The target is a bacterial DUF559 domain-containing protein, and the starting design is a nanobody of 117 residues, numbered sequentially along its chain rather than by an antibody scheme. All structures here are computed, and each change in binding reflects how a model rates the variant's interface, with nothing measured.

Target: MSMERFSREEQNRRARELRRNMTPEERLLWSRLRSNQMGVAFRKQQALGFYFADFVCFEKKLVVELDGSQHAGSEYDAVRDAELRARGFTVLRFWNNEVRENLEGVMERIAEALA

Starting design: QVQLQESGGGLVQAGGSLRLSCAASGSIFSKLDMGWYRQAPGKQRELVAVIVLELTSYADSVKGRFTISRDNAKNTVYLQMDSLRPEDTAVYYCNALYFEDPDEDYWGQGTQVTVSS

The nanobody sits against a largely helical, arginine-rich surface. Its CDR2 residues V50, V52, L53 and L55 cover a patch formed by target P24, R27, L28, S31 and R100, while its S57 hydrogen-bonds to target R32. In CDR1, D33 forms a salt bridge with target R27. CDR3 meets target R34 through N95, L97 and D105, target R27 through F99, and target K44 through P102. From the framework, Y37 hydrogen-bonds to target Q37, L47 lies against target R32, and D60 is close to the like-charged target E104.

Each step makes one or more substitutions in the template, the best design so far, and is judged against it.

Is the L55→T + F99→A + E100→K + D105→N variant predicted to bind more tightly or more loosely than the template? Binder L55 rests on target P24, L28 and R100. Binder F99 lies against target R27, E100 grazes target R20, and D105 pairs with target R34.

Prediction: Far more loosely. The model cannot place this variant with confidence. Shrinking hydrophobic side chains while removing negative charge probably suits this basic surface poorly, but no single substitution can be blamed.

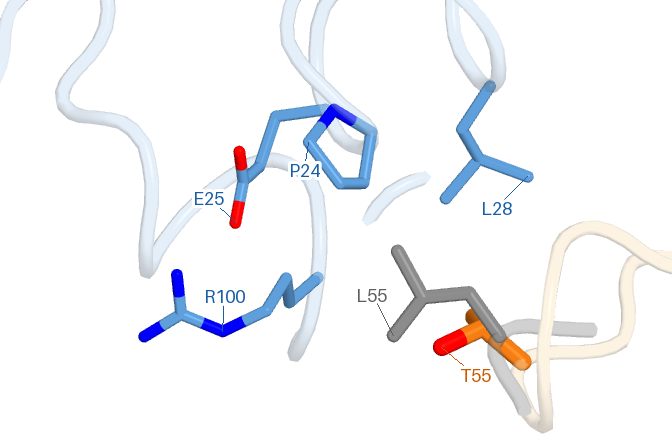
L55→T beside target P24, E25, L28 and R100, with the old side chain gray, the new one orange and target residues blue, as in all close-ups. Here and below, any dashes link polar atoms that lie close in one sampled model; the description keeps to bonds found in a majority of the models.

Would V52→I make the binder better? In CDR2, V52 nestles against target P24, R27 and L28.

Prediction: Probably not; it looks worse. Isoleucine keeps those partners, but binder L55 leaves target L28 and binder S57 loses its hydrogen bond to target R32. The extra carbon seems to displace its neighbours.

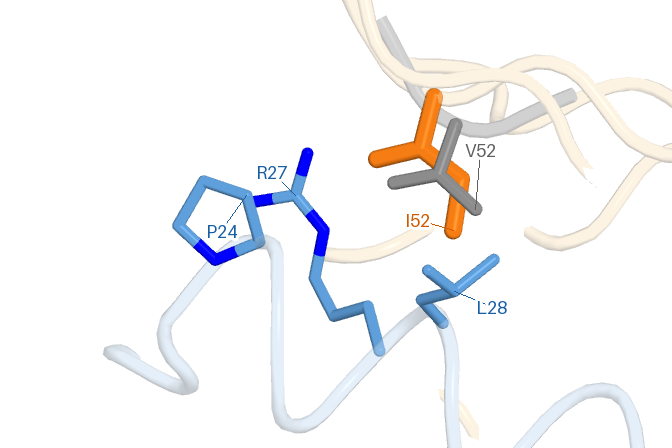
V52→I with target P24, R27 and L28.

Would L97→D be expected to tighten or loosen the grip on the target? In CDR3, L97 leans on target R34.

Prediction: Neither, likely. Aspartate adds a salt bridge to target R34 and a hydrogen bond to target W30, while binder E100 and P102 settle against target R19 and R20. The cost of taking a charge out of water may cancel these gains.

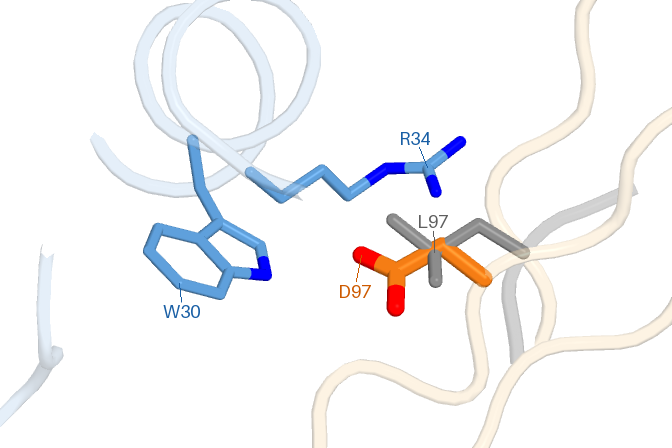
L97→D with target W30 and R34.

Does S57→N + L97→K + P102→I + D105→G leave predicted binding unchanged? Binder S57 hydrogen-bonds to target R32, P102 touches target K44, and both L97 and D105 contact target R34.

Prediction: No, binding goes down. Binder N57 keeps the hydrogen bond and reaches target L103, and I102 lies against target R19. Binder G105 gives up the salt bridge, and K97 brings positive charge near target K44. Poorer charge matching is a plausible cause, though the substitutions cannot be separated.

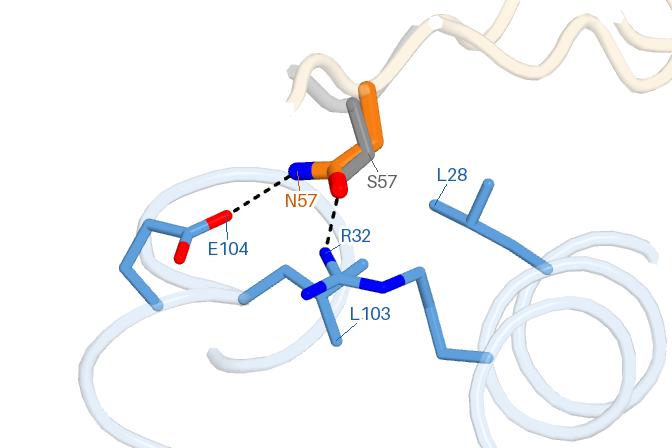
S57→N with target L28, R32, L103 and E104.

Is modelled binding tighter or looser with F99→Y? The ring of F99, in CDR3, lies against target R27.

Prediction: Tighter, and this becomes the template. Tyrosine touches target M22 as well as R27. The backbones of binder Y99 and D101 hydrogen-bond to target K44, which binder P102 leaves, and binder E100 engages target R19 and R20. The hydroxyl may help seat the loop on this polar surface while the ring preserves packing.

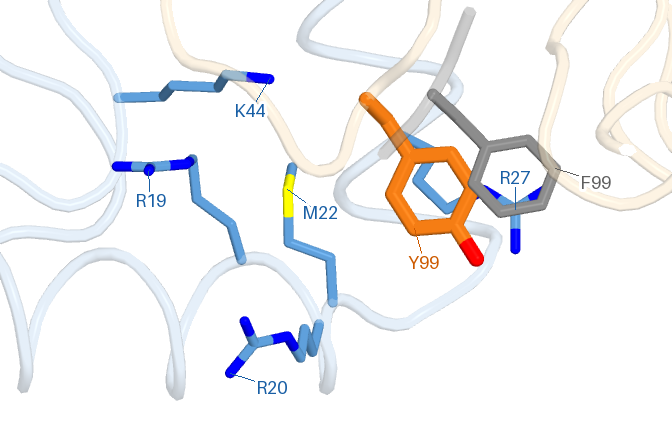
F99→Y with target R19, R20, M22, R27 and K44.

Would P102→T improve the binder? In the template, this CDR3 proline now rests on target R19.

Prediction: Probably not; it looks unchanged, and proline stays. Threonine only brushes target R19, which suggests that neither that contact nor proline's rigidity contributes much.

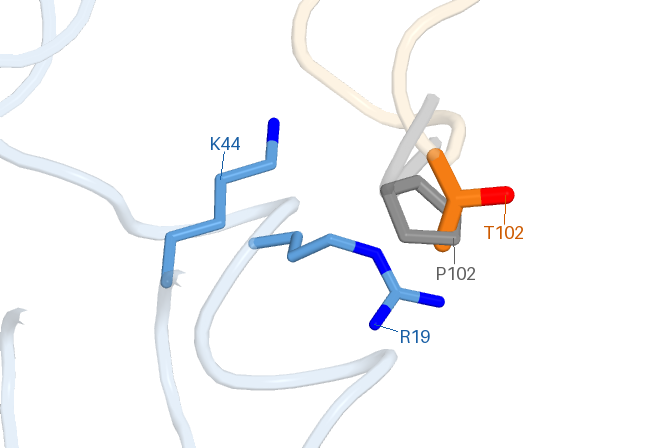
P102→T with target R19 and K44.

Would N95→D strengthen or weaken the predicted hold? N95, at the base of CDR3, hydrogen-bonds to target R34.

Prediction: Weaken it. Aspartate makes a salt bridge with target R34, but the backbones of binder E100 and D101 lose their hydrogen bonds to target R19 and K44. With binder D105 already paired to that arginine, another charge may add little and unsettle the loop.

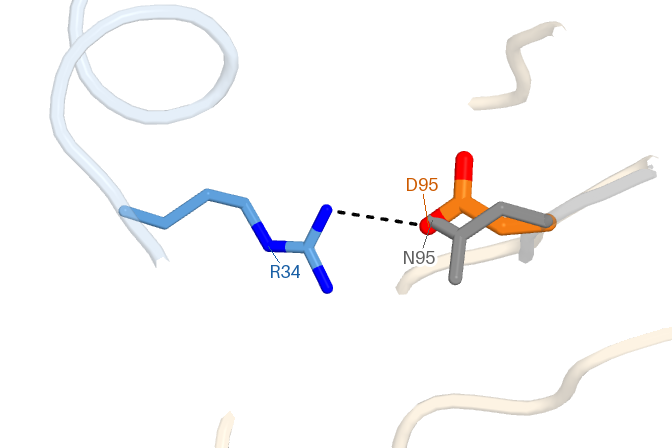
N95→D with target R34.

Does computed binding stay the same with D101→N? This CDR3 aspartate hydrogen-bonds to target K44 through its backbone.

Prediction: No, it goes down. Asparagine finds no lasting partner. Binder P102 returns to target K44, but binder Y99 and E100 lose their backbone hydrogen bonds and binder D33 no longer packs against target R27. The side chain may influence how this version of the loop sits.

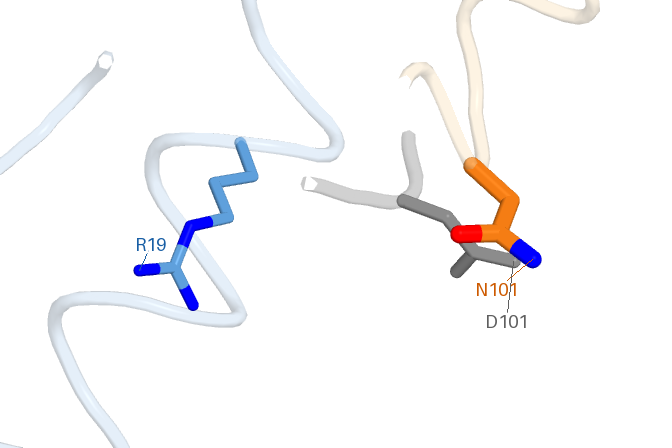
D101→N with target R19.

Is the S57→D variant expected to bind more tightly or more loosely? The small CDR2 serine hydrogen-bonds to target R32.

Prediction: Much more loosely. Aspartate forms a salt bridge with target R32 and presses on target L103, yet binder V50 comes away from target S31, and binder E100 and D101 lose their backbone hydrogen bonds. The larger side chain may shift the whole nanobody.

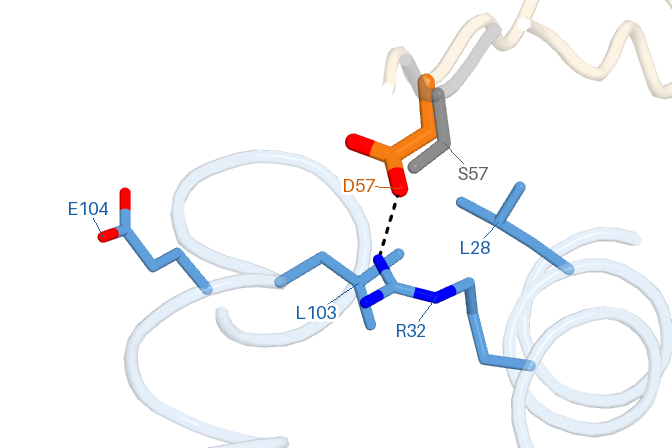
S57→D with target L28, R32, L103 and E104.

Would D103→A make for a better binder? D103, in CDR3, has no consistent contact with the target.

Prediction: Probably not; it looks worse. Alanine just grazes target K44, while binder Y99 loses its hydrogen bond to that lysine and binder E100 leaves target R19 and R20. Even without a fixed partner, an acid here may draw the loop toward the basic surface.

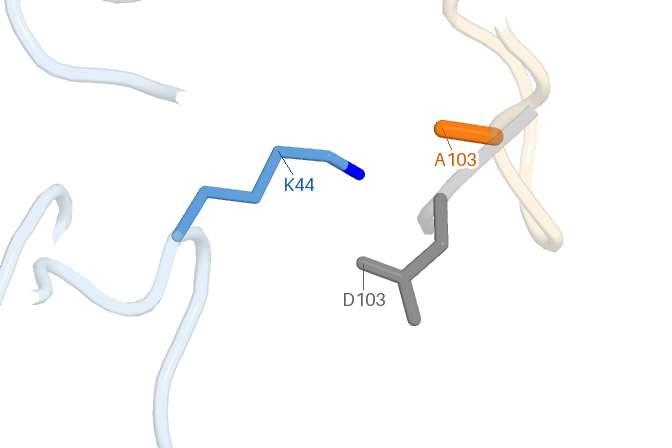
D103→A with target K44, the old binder laid onto the new pose.

Would L53→K tighten or loosen the modelled grip? L53, in CDR2, sits against target P24.

Prediction: Tighten it, so K53 joins Y99 in the template. Lysine still lies against target P24, as its long hydrocarbon stem allows. The contacts are otherwise the same and do not explain the gain.

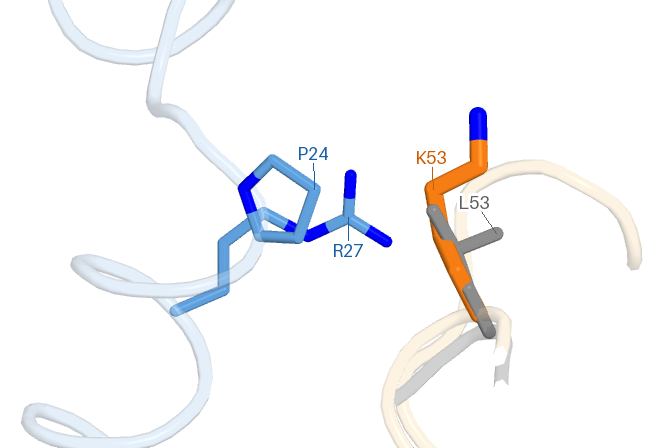
L53→K with target P24 and R27.

Does S57→Q leave predicted binding as it is? Binder S57 still makes its hydrogen bond to target R32.

Prediction: No, binding falls sharply. Glutamine trades that bond for one to the backbone of target R100 and lies against target L28 and L103. Binder L47 and L97 gain packing, but binder V50 again leaves target S31. Since neutral glutamine and charged aspartate both fare badly, size is the likelier problem.

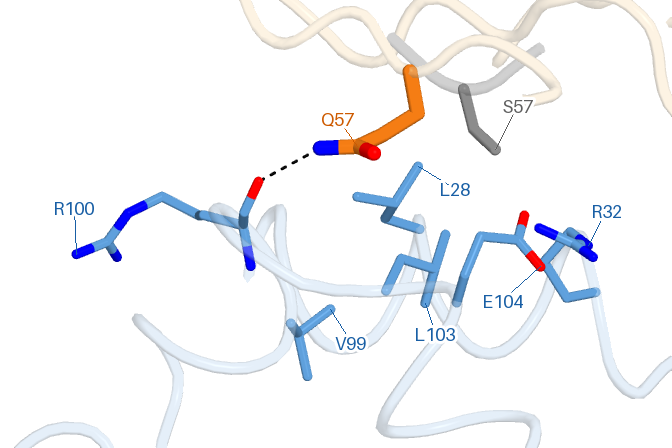
S57→Q with target L28, R32, V99, R100, L103 and E104.

Is the D33→N variant predicted to be a tighter or a looser binder? D33, in CDR1, lies against target R27 and forms a salt bridge with it.

Prediction: A far looser one, with no reliable placement on the target. Asparagine has nearly the shape of aspartate but no charge, so the salt bridge is probably an anchor for the interface.

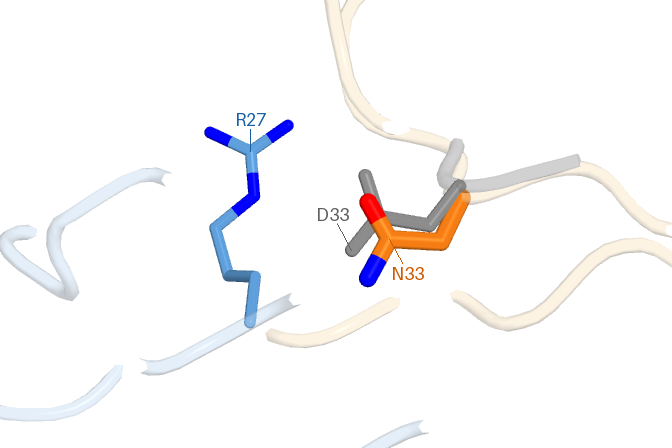
D33→N with target R27, the variant laid onto the earlier design's pose.

Would L97→V + D101→G + P102→V + D103→E make the binder better? In CDR3, L97 leans on target R34, the D101 backbone bonds to target K44, P102 rests on target R19, and D103 has no regular partner.

Prediction: Probably, yes, and all four substitutions enter the template. Binder E103 forms salt bridges with target R34 and K44 and a hydrogen bond to target W30. Binder V97 only skims target R34, and G101 and V102 have no lasting contacts. The earlier CDR3 backbone hydrogen bonds disappear, while binder Y99 gains target W30 and framework K63 meets target E104. Glutamate's longer reach is an attractive explanation, but the other substitutions may supply the room and flexibility it needs, so credit belongs to the set.

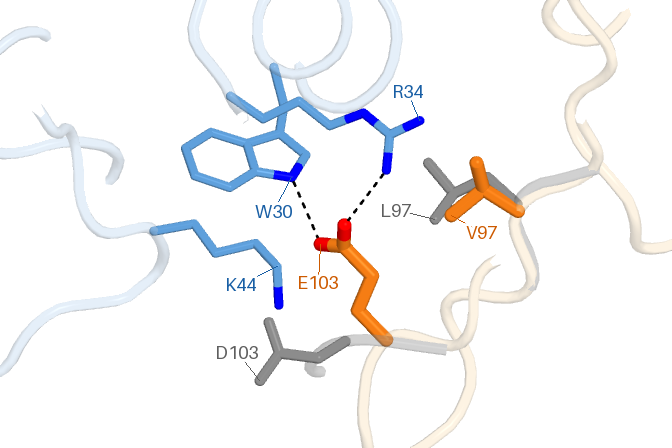
D103→E and L97→V with target W30, R34 and K44, the old binder laid onto the new pose.

Would D105→F be expected to firm up or loosen the grip? D105, late in CDR3, forms a salt bridge with target R34.

Prediction: Loosen it. The ring lies against target R34 and binder Y99 gains a hydrogen bond there, but binder E103 also loses its salt bridge to that arginine. Aromatic packing appears to be a poor exchange for the charge pairing.

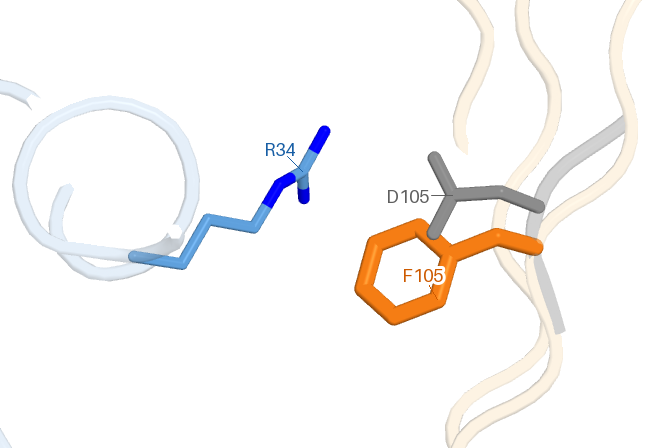
D105→F with target R34.

Is computed binding unchanged by L55→I? In the template, this CDR2 leucine spans target P24, E25, L28 and R100.

Prediction: No, it drops. Isoleucine keeps only target R100, although binder L47 picks up target R32. The two side chains are equal in size, so branching closer to the backbone probably spoils the fit.

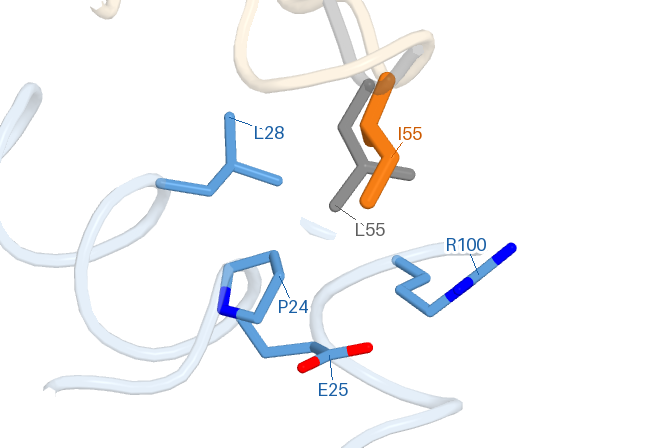
L55→I with target P24, E25, L28 and R100.

Is the T56→V variant predicted to bind more tightly or more loosely than the template? T56, in CDR2, makes only glancing contact with target L28.

Prediction: Neither; it binds about as well, and threonine stays. Valine is just as marginal a contact, so exchanging a hydroxyl for a methyl group probably matters little here.

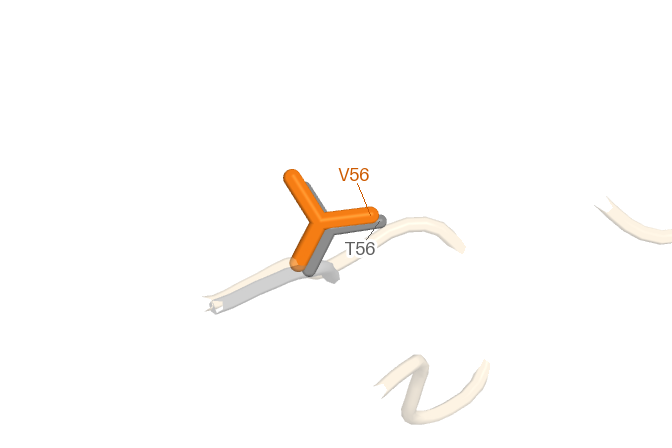
T56→V, with no target residue close enough to be drawn.

Would V52→A improve the binder? Binder V52 still sits among target P24, R27 and L28.

Prediction: Probably not; it looks worse. Alanine hardly reaches target P24 and R27, and binder S57 takes over from binder L55 against target L28. With both a larger and a smaller residue losing ground, this space seems sized for valine.

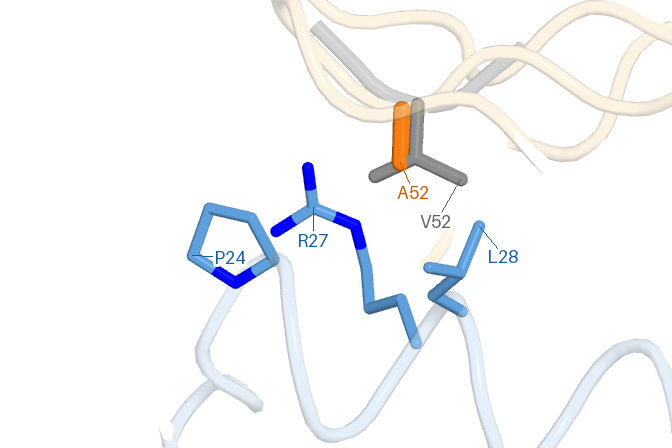
V52→A with target P24, R27 and L28.

Would Y58→F tighten or loosen the modelled hold on the target? Y58, at the end of CDR2, lightly brushes target R32 and E104.

Prediction: Neither, likely, and tyrosine stays. Phenylalanine makes the same faint contacts, suggesting that the hydroxyl does little for the interface.

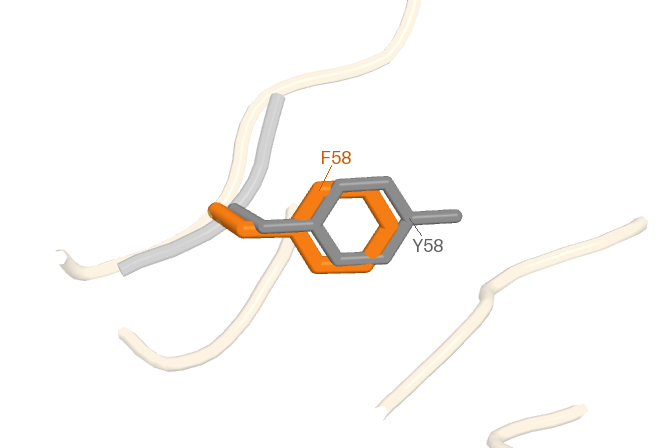
Y58→F, with no target residue close enough to be drawn.

The best design overall carries L53→K + L97→V + F99→Y + D101→G + P102→V + D103→E. It is predicted to bind far better than the starting design, and its interface is modelled with confidence.

Final design: QVQLQESGGGLVQAGGSLRLSCAASGSIFSKLDMGWYRQAPGKQRELVAVIVKELTSYADSVKGRFTISRDNAKNTVYLQMDSLRPEDTAVYYCNAVYYEGVEEDYWGQGTQVTVSS

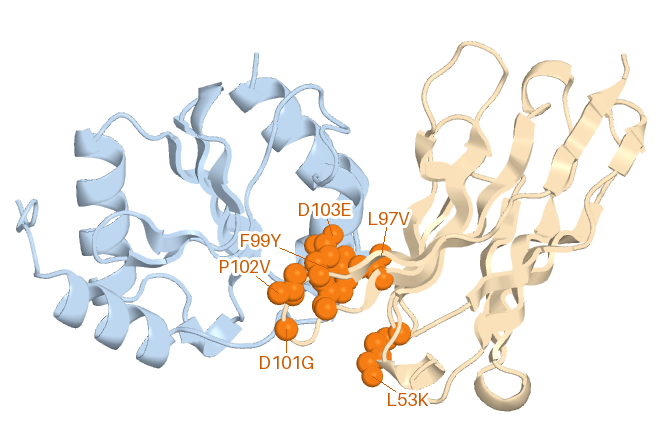
The whole final complex, with the target pale blue, the binder pale orange and the side chains that differ from the start as orange spheres.

The predictions favor a binder that combines well-placed acids with closely fitted packing. The acids are binder D33 facing target R27, D105 facing target R34 and, in the remodelled CDR3, E103 between target R34 and K44. The packing comes from valine at binder position 52 and leucine at 55, over target P24 and L28, and from tyrosine at 99, across target M22, R27 and W30. Small serine at binder position 57 and neutral asparagine at 95 are the preferred hydrogen-bonding partners for target R32 and R34, respectively. Lysine is favored over leucine at binder position 53, for reasons that remain unclear, while positions 56, 58 and 102 tolerate the replacements tried.

The predictions argue against removing the acids at binder positions 33, 103 and 105, enlarging 57, or changing the size or branching at 52 and 55. They also give no support to adding an acid wherever an arginine is near: aspartate at binder positions 57, 95 and 97 forms a salt bridge each time without improving computed binding. On this target, a new contact appears to be worth having only if the binder as a whole still sits well.